User: The target is a nucleotidyltransferase domain-containing protein from an Acidobacteriota bacterium. Where does this 88-residue minibinder sit on it?

Target: MSSTRRDYPNLLGVFFAARPDGVLSAYLFGSHANDRAHRESDIDIAVLLDRRALASKRERFEARLKLTSPLAAALGTGAIDIVVLNDAPPHLTRRIMTEGIRVFCVDMEADHAARRMALLRAADLEPFLRRARAVKLRAIAR

Starting binder: SREATRRFLRALRAYARGGTAEDARALFEAFAELLRASAPDGELPEEDRRGERRVRERFGFDDGDDAEAQRFFLSLLFTEEELRAAAR

A model of the two together, with the target as the first chain:
């Protein structure tokens, strides 16, 4: 049994090197990025898409769908999840871009800008989350 | 109010047991009501109202099709231990 099929960062790099339309950068995250995966774990992939080419949320959703079959074929499994970083919640985008493995990037400036925006938006929500957690704890404690 | 707390705890238990998109939205709405009930004079400060609106927009609570974003927000608010305890 060959172990080369479990080298997902390399396989993803090869796949994205073909430059699928509109993809500016791509990440592997989740269990496969931190070596905690078992054979049945989904492969979590994230993409940053070019807003100039894919201006609407619907266009970006459709681009995600178009990536699914070719990516599953390239990885040898249909157990994949694809996140569009442009439309993901800020805390998720921050986590993916700071803790994941960047496997492809053709536009470093756009990638850095997306990371910076996610950090700012997550920090913007922190005071609300702090208060929400305090109210939650009081309610659960009764 | 005690009523808001009771509705919140019931929604939390339902989410912890079922975990459906409907349960996630119901839990969020019950929690939003609890936040308002916990505020002085029953009205959230402006900063907290903005925060709630941004959560609704960015985690898909205004959009019923984004169950993954909804679950992700709830994971920022509730620990796995709290969910397991609520499910009992």
């Amino acid at each position: 049994m060959s172990s080369t099929r479990r080298d997902y960062p390399n396989l993803l790099g090869v796949f994205f090197a073909a430059r699928p339309d509109g993809v500016l950068s791509a990440y592997l995250f989740g269990s496969h990025a931190n070596d905690r995966a078992h054979r049945e774990s989904d492969i979590d992939i994230a993409v940053l898409l070019d807003r100039r080419a894919l201006a609407s949320k619907r266009e970006r959703f459709e681009a995600r769908l178009k990536l699914t079959s070719p990516l599953a074929a390239a990885l040898g499994t249909g157990a994949i999840d694809i996140v569009v970083l442009n439309d993901a919640p800020p805390h998720l985008t921050r986590r993916i871009m700071t803790e994941g493995i960047r496997v492809f990037c053709v536009d470093m400036e756009a990638d850095h800008a997306a990371r910076r925006m996610a950090l700012l938006r997550a920090a913007d929500l922190e005071p609300f989350l702090r208060r929400a957690r305090a109210v939650k704890l009081r309610a659960i404690a009764r | 109010s005690r009523e808001a707390t009771r509705r919140f705890l019931r929604a939390l238990r339902a989410y912890a047991r079922g975990g459906t998109a409907e349960d996630a939205r119901a839990l969020f709405e019950a929690f939003a009501e609890l936040l308002r009930a916990s505020a002085p004079d029953g009205e959230l400060p402006e900063e907290d109202r903005r925060g709630e609106r941004r959560v609704r927009e960015r985690f898909g609570f205004d959009d019923g099709d984004d169950a993954e974003a909804q679950r992700f927000f709830l994971s920022l608010l509730f620990t796995e231990e709290e969910l397991r305890a609520a499910a009992r």

Reply: The site is mostly helical. Binder helices 3 and 4 cover the target's P89 to R95 patch and its nonpolar L125, F128 and L129, while helices 1, 2 and 5 reach along to target V135, K136 and I140. Target D124, R131 and K136 form salt bridges with the binder. The structures and all effects on binding are computed predictions, not measurements.

User: Each step is compared with the parent sequence, the best design so far. What does G51I do to the binder?

Reply: G51I has a negative predicted effect. The glycine in helix 3 only grazes target L125 and F128. Isoleucine rests against F128, but binder E52 and V55 lose their contacts with that ring, suggesting that the added bulk crowds its neighbours out.

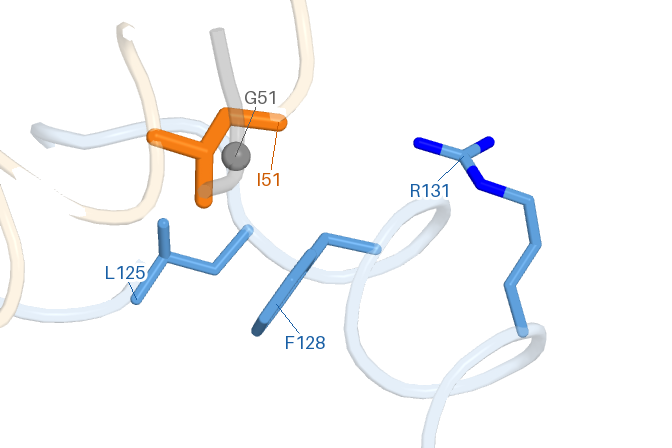
G51I beside target L125, F128 and R131, with the old side chain gray, the new one orange and target residues blue. In every panel, a dashed line is a polar contact in that particular model; the text counts only contacts that most of the models share.

User: What about F59P, further along that helix?

Reply: For F59P the predicted effect is negative. Phenylalanine lies against target P89 and L125, whereas proline meets target D87 instead. Losing the ring probably leaves that nonpolar patch poorly covered, and proline may also distort the helix.

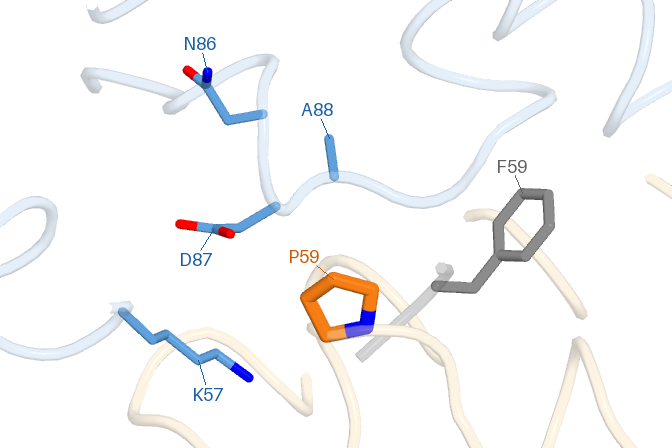
F59P with target K57, N86, D87 and A88, the old binder superimposed on the new pose.

User: And L9I in helix 1?

Reply: L9I is predicted to be neutral, so the parent sequence stays. Leucine sits against target I140, while isoleucine only brushes it and target A139. That contact seems to tolerate some loosening.

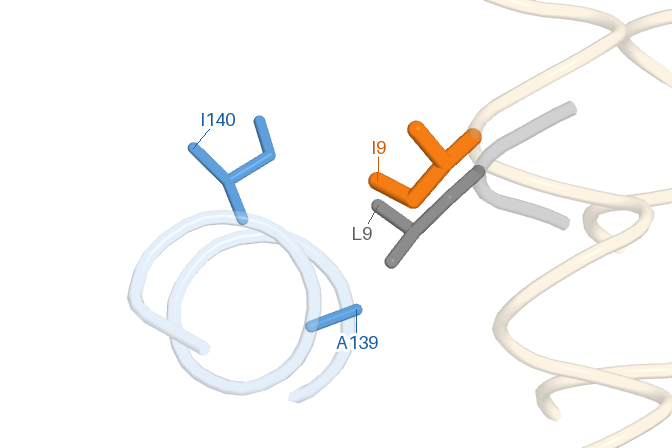
L9I next to target A139 and I140.

User: How does F59M fare?

Reply: F59M comes out negative in the prediction. Methionine keeps the contact with target P89 but trades L125 for P90, and binder R58 loses its own contact with P90. A flexible nonpolar chain apparently cannot stand in for the ring.

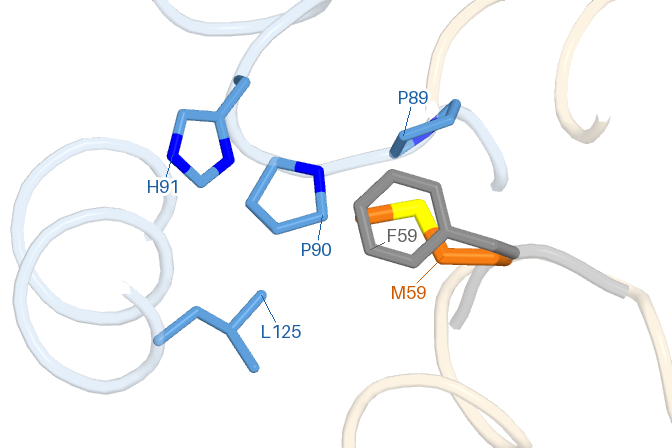
F59M among target P89, P90, H91 and L125.

User: What happens with R54K?

Reply: The predicted effect of R54K is positive, and it enters the parent sequence. From helix 3, both side chains form a salt bridge with target D124 and touch target L125, so the contacts do not explain the gain.

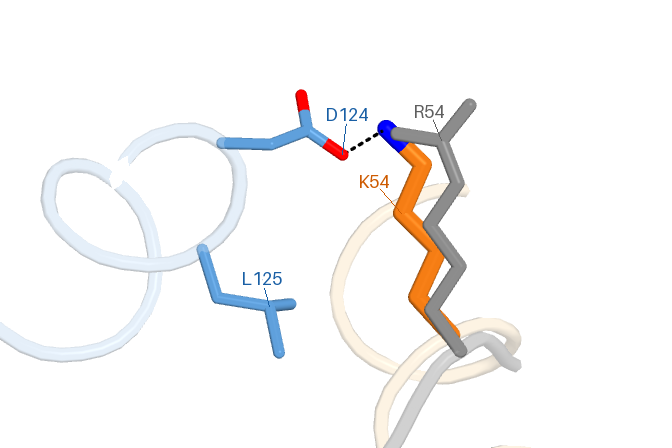
R54K facing target D124 and L125.

User: What does F31M do in helix 2?

Reply: F31M has a negative predicted effect. The phenylalanine lies against target A132 and K136, while methionine hardly reaches A132. A broad ring probably suits the surface formed by a small alanine and the carbon chain of a lysine.

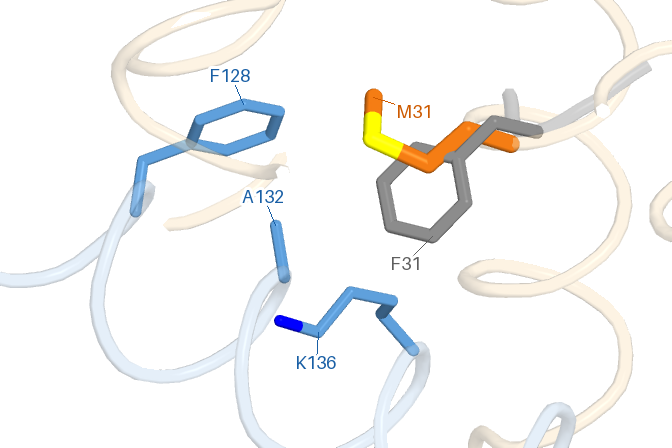
F31M with target F128, A132 and K136.

User: And A39S, in the loop after that helix?

Reply: The prediction for A39S is negative. Neither residue makes a lasting contact with the target. Binder F59 loses a contact with target H91, but how the loop would cause that is unclear.

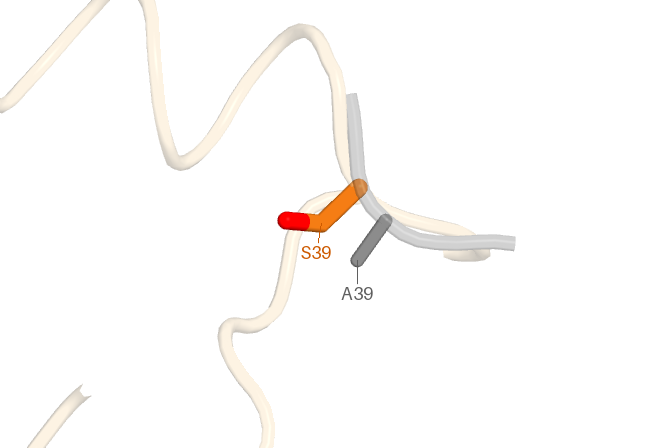
A39S, with no target residue near enough to draw.

User: What comes of reversing a charge with R71E?

Reply: R71E gives a negative predicted effect. Neither side chain at this helix 4 position steadily touches the target. Elsewhere, binder R58 loses its contact with target P90 and its hydrogen bond to the target R121 backbone, and binder F59 exchanges target H91 for L125. The cost may therefore be indirect.

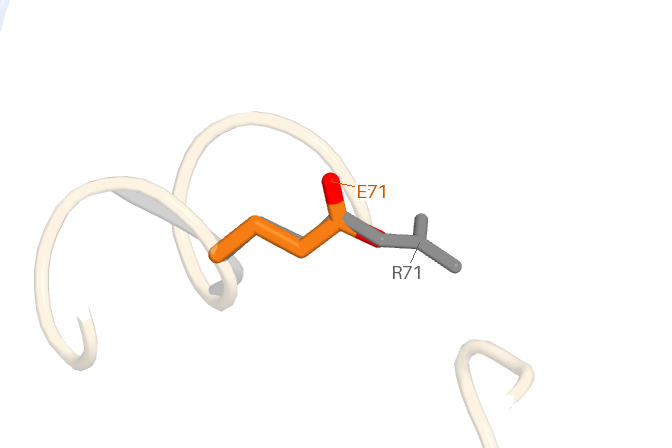
R71E, the old binder superimposed on the new pose, with no target residue close enough to show.

User: How about F8V?

Reply: The predicted effect of F8V is negative. In the parent sequence, this helix 1 ring reaches target A139 and I140. Valine holds no consistent contact, presumably because it is too short to span the gap.

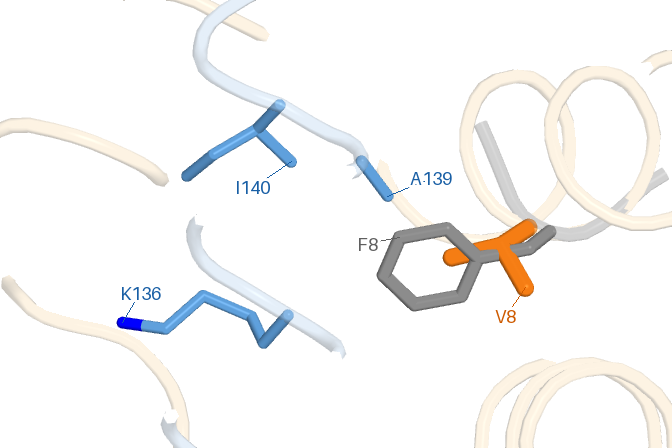
F8V near target K136, A139 and I140.

User: What does the substitution R58K do?

Reply: R58K is negative in the prediction. From helix 3, arginine lies against target P90 and R121, hydrogen bonds to the R121 backbone and pairs with target D124. Lysine gives all of that up and only skims target L119. The charge is unchanged, so arginine's reach and flat end group probably matter more.

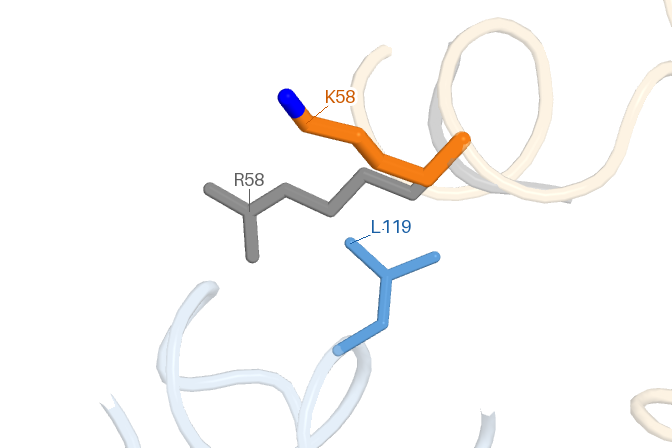
R58K with target L119, the old binder superimposed on the new pose.

User: And F72H in helix 4?

Reply: F72H leaves predicted binding about the same and is not kept. Phenylalanine touches target P89, H91, L92 and R95. Histidine retains only L92 but adds a hydrogen bond to its backbone, which may offset the lost packing.

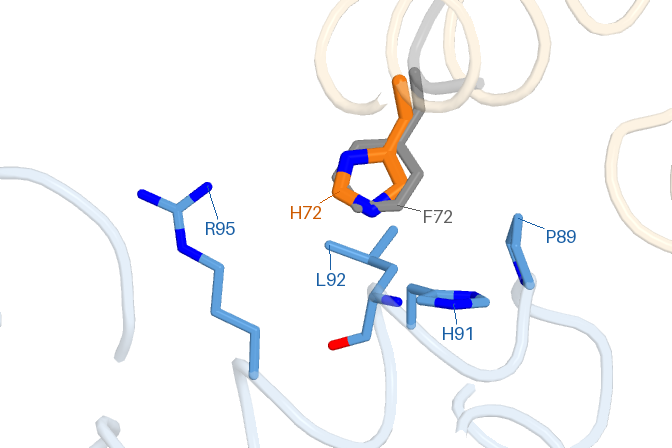
F72H among target P89, H91, L92 and R95.

User: What happens with A32M?

Reply: A32M has a positive predicted effect and joins K54 in the parent sequence. Alanine in helix 2 has no stable target contact, whereas methionine reaches target F128. Binder V55 also gains a contact with target L125. The longer nonpolar chain probably fills unused space beside the target's ring.

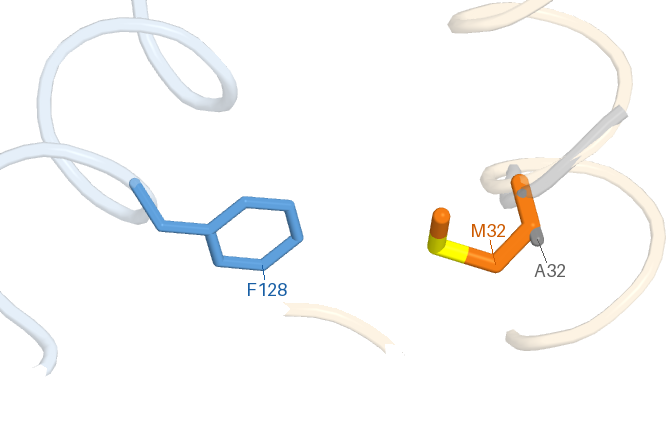
A32M beside target F128.

User: How does D48W fare?

Reply: For D48W the predicted effect is negative. The helix 3 aspartate touches target F128 and forms a salt bridge with target R131. Tryptophan merely leans on R131, which apparently does not make up for the lost charge pair and F128 contact.

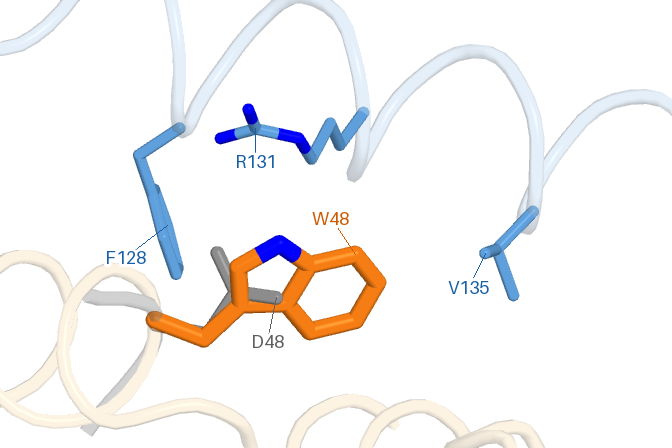
D48W with target F128, R131 and V135.

User: What about E52D?

Reply: E52D makes no appreciable predicted difference, so glutamate stays. Both acids only brush target F128 from helix 3. Binder L35 and V55 lose contacts with target A132 and L125, respectively, at no evident cost.

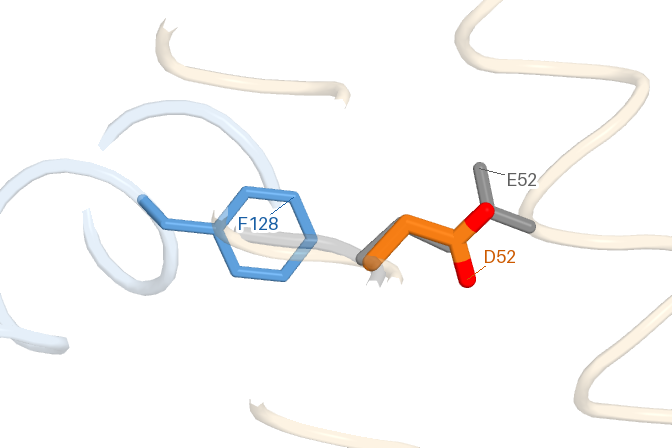
E52D next to target F128.

User: And R58W?

Reply: The predicted effect of R58W is positive, and it is carried forward. Tryptophan keeps the contacts with target P90 and R121 and adds target L125, which binder F59 now touches too. Arginine's hydrogen bond and salt bridge are gone, but so is a positive charge close to R121. Wider nonpolar coverage and less repulsion plausibly outweigh those losses.

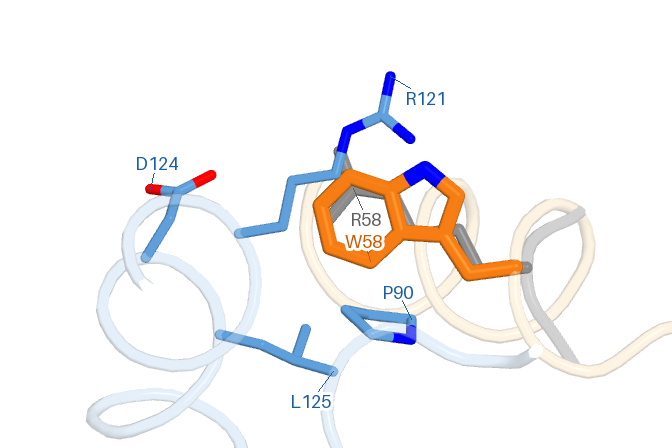
R58W among target P90, R121, D124 and L125.

User: What does F59W do next door?

Reply: F59W has a strongly negative predicted effect. Tryptophan keeps phenylalanine's contacts with target P89, H91 and L125 and adds P90, yet binder A69 and F72 both come away from target P89. The larger ring may wedge helix 4 off that spot. Together with the proline and methionine steps, this suggests a space closely fitted to phenylalanine.

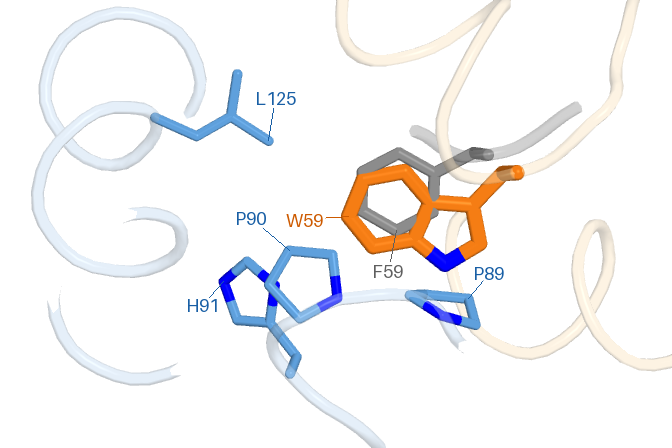
F59W with target P89, P90, H91 and L125.

User: What if K54R restores the original arginine?

Reply: K54R is neutral in the prediction, and lysine stays. Either residue forms the salt bridge with target D124. Lysine's earlier advantage does not show with binder M32 and W58 present, so it may depend on the surrounding sequence.

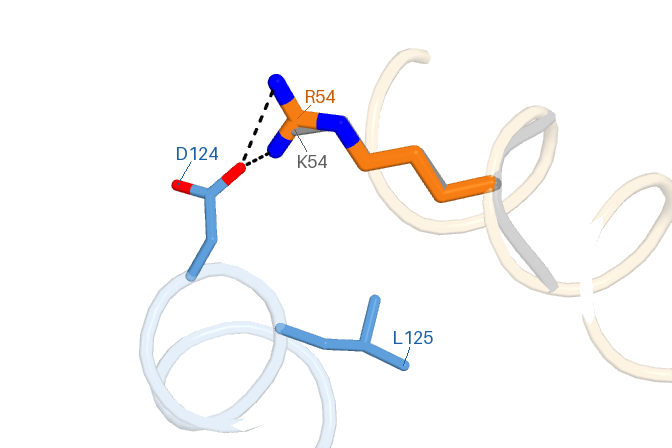
K54R facing target D124 and L125.

User: And W58Y?

Reply: W58Y has essentially no predicted effect and is not adopted. Tyrosine still lies against target P90 and R121, though both it and binder F59 lose target L125. Binder R50 takes over from K54 in the salt bridge to target D124. Either aromatic ring seems to serve here.

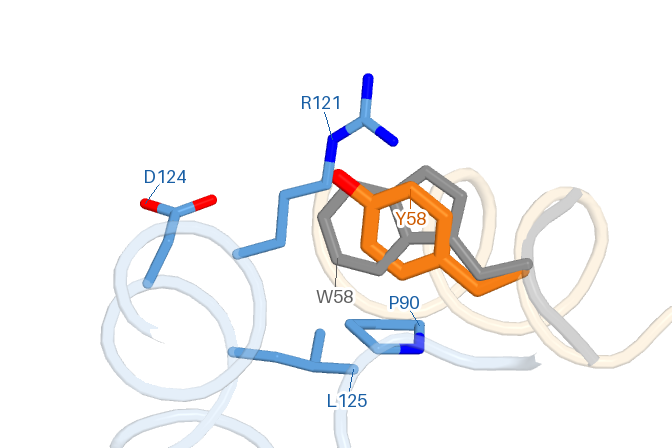
W58Y among target P90, R121, D124 and L125.

User: Which design is best overall?

Reply: It is the one carrying A32M, R54K and R58W. Its predicted binding is far better than that of the starting binder, and its interface is modelled with confidence.

Final binder: SREATRRFLRALRAYARGGTAEDARALFEAFMELLRASAPDGELPEEDRRGERKVREWFGFDDGDDAEAQRFFLSLLFTEEELRAAAR

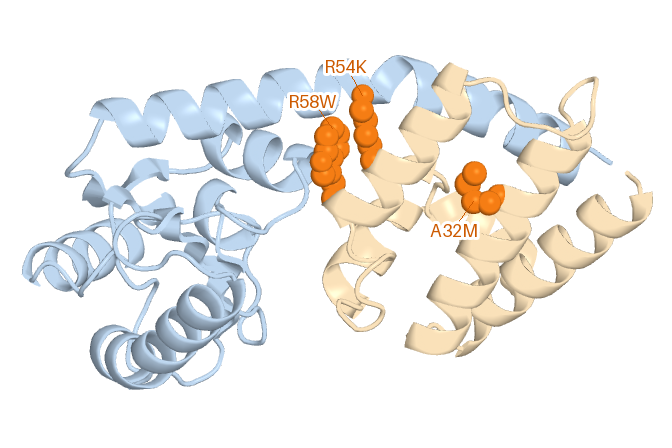
The whole final complex, with the target pale blue, the binder pale orange and the side chains from A32M, R54K and R58W as orange spheres.

User: So what does this target want from a binder?

Reply: The predictions favor well-fitted nonpolar coverage, supported by salt bridges. Around target P89, P90 and L125, they favor phenylalanine at binder position 59 and tryptophan or tyrosine at 58. Target F128 is well served by methionine at binder position 32, alongside binder L35 and V55. Further along, the rings of binder F31 and F8 cover the target's A132 to I140 stretch.

For charge pairing, they favor aspartate at binder position 48 opposite target R131, and lysine or, in the final background, arginine at 54 opposite target D124. Binder L76, L77 and E82 engage target R133 and K136 in both the starting and final designs, though no step tests them. Binder positions 9, 52 and 72 each tolerate the one substitution tried.

The predictions disfavor proline, methionine or tryptophan at binder position 59, lysine at 58, and replacing the rings at 8 and 31 with valine and methionine. They also disfavor isoleucine's bulk at 51 and trading the acid at 48 for tryptophan. Even away from the interface, they prefer binder A39 to serine and R71 to glutamate, so a position without target contacts is not necessarily free to change.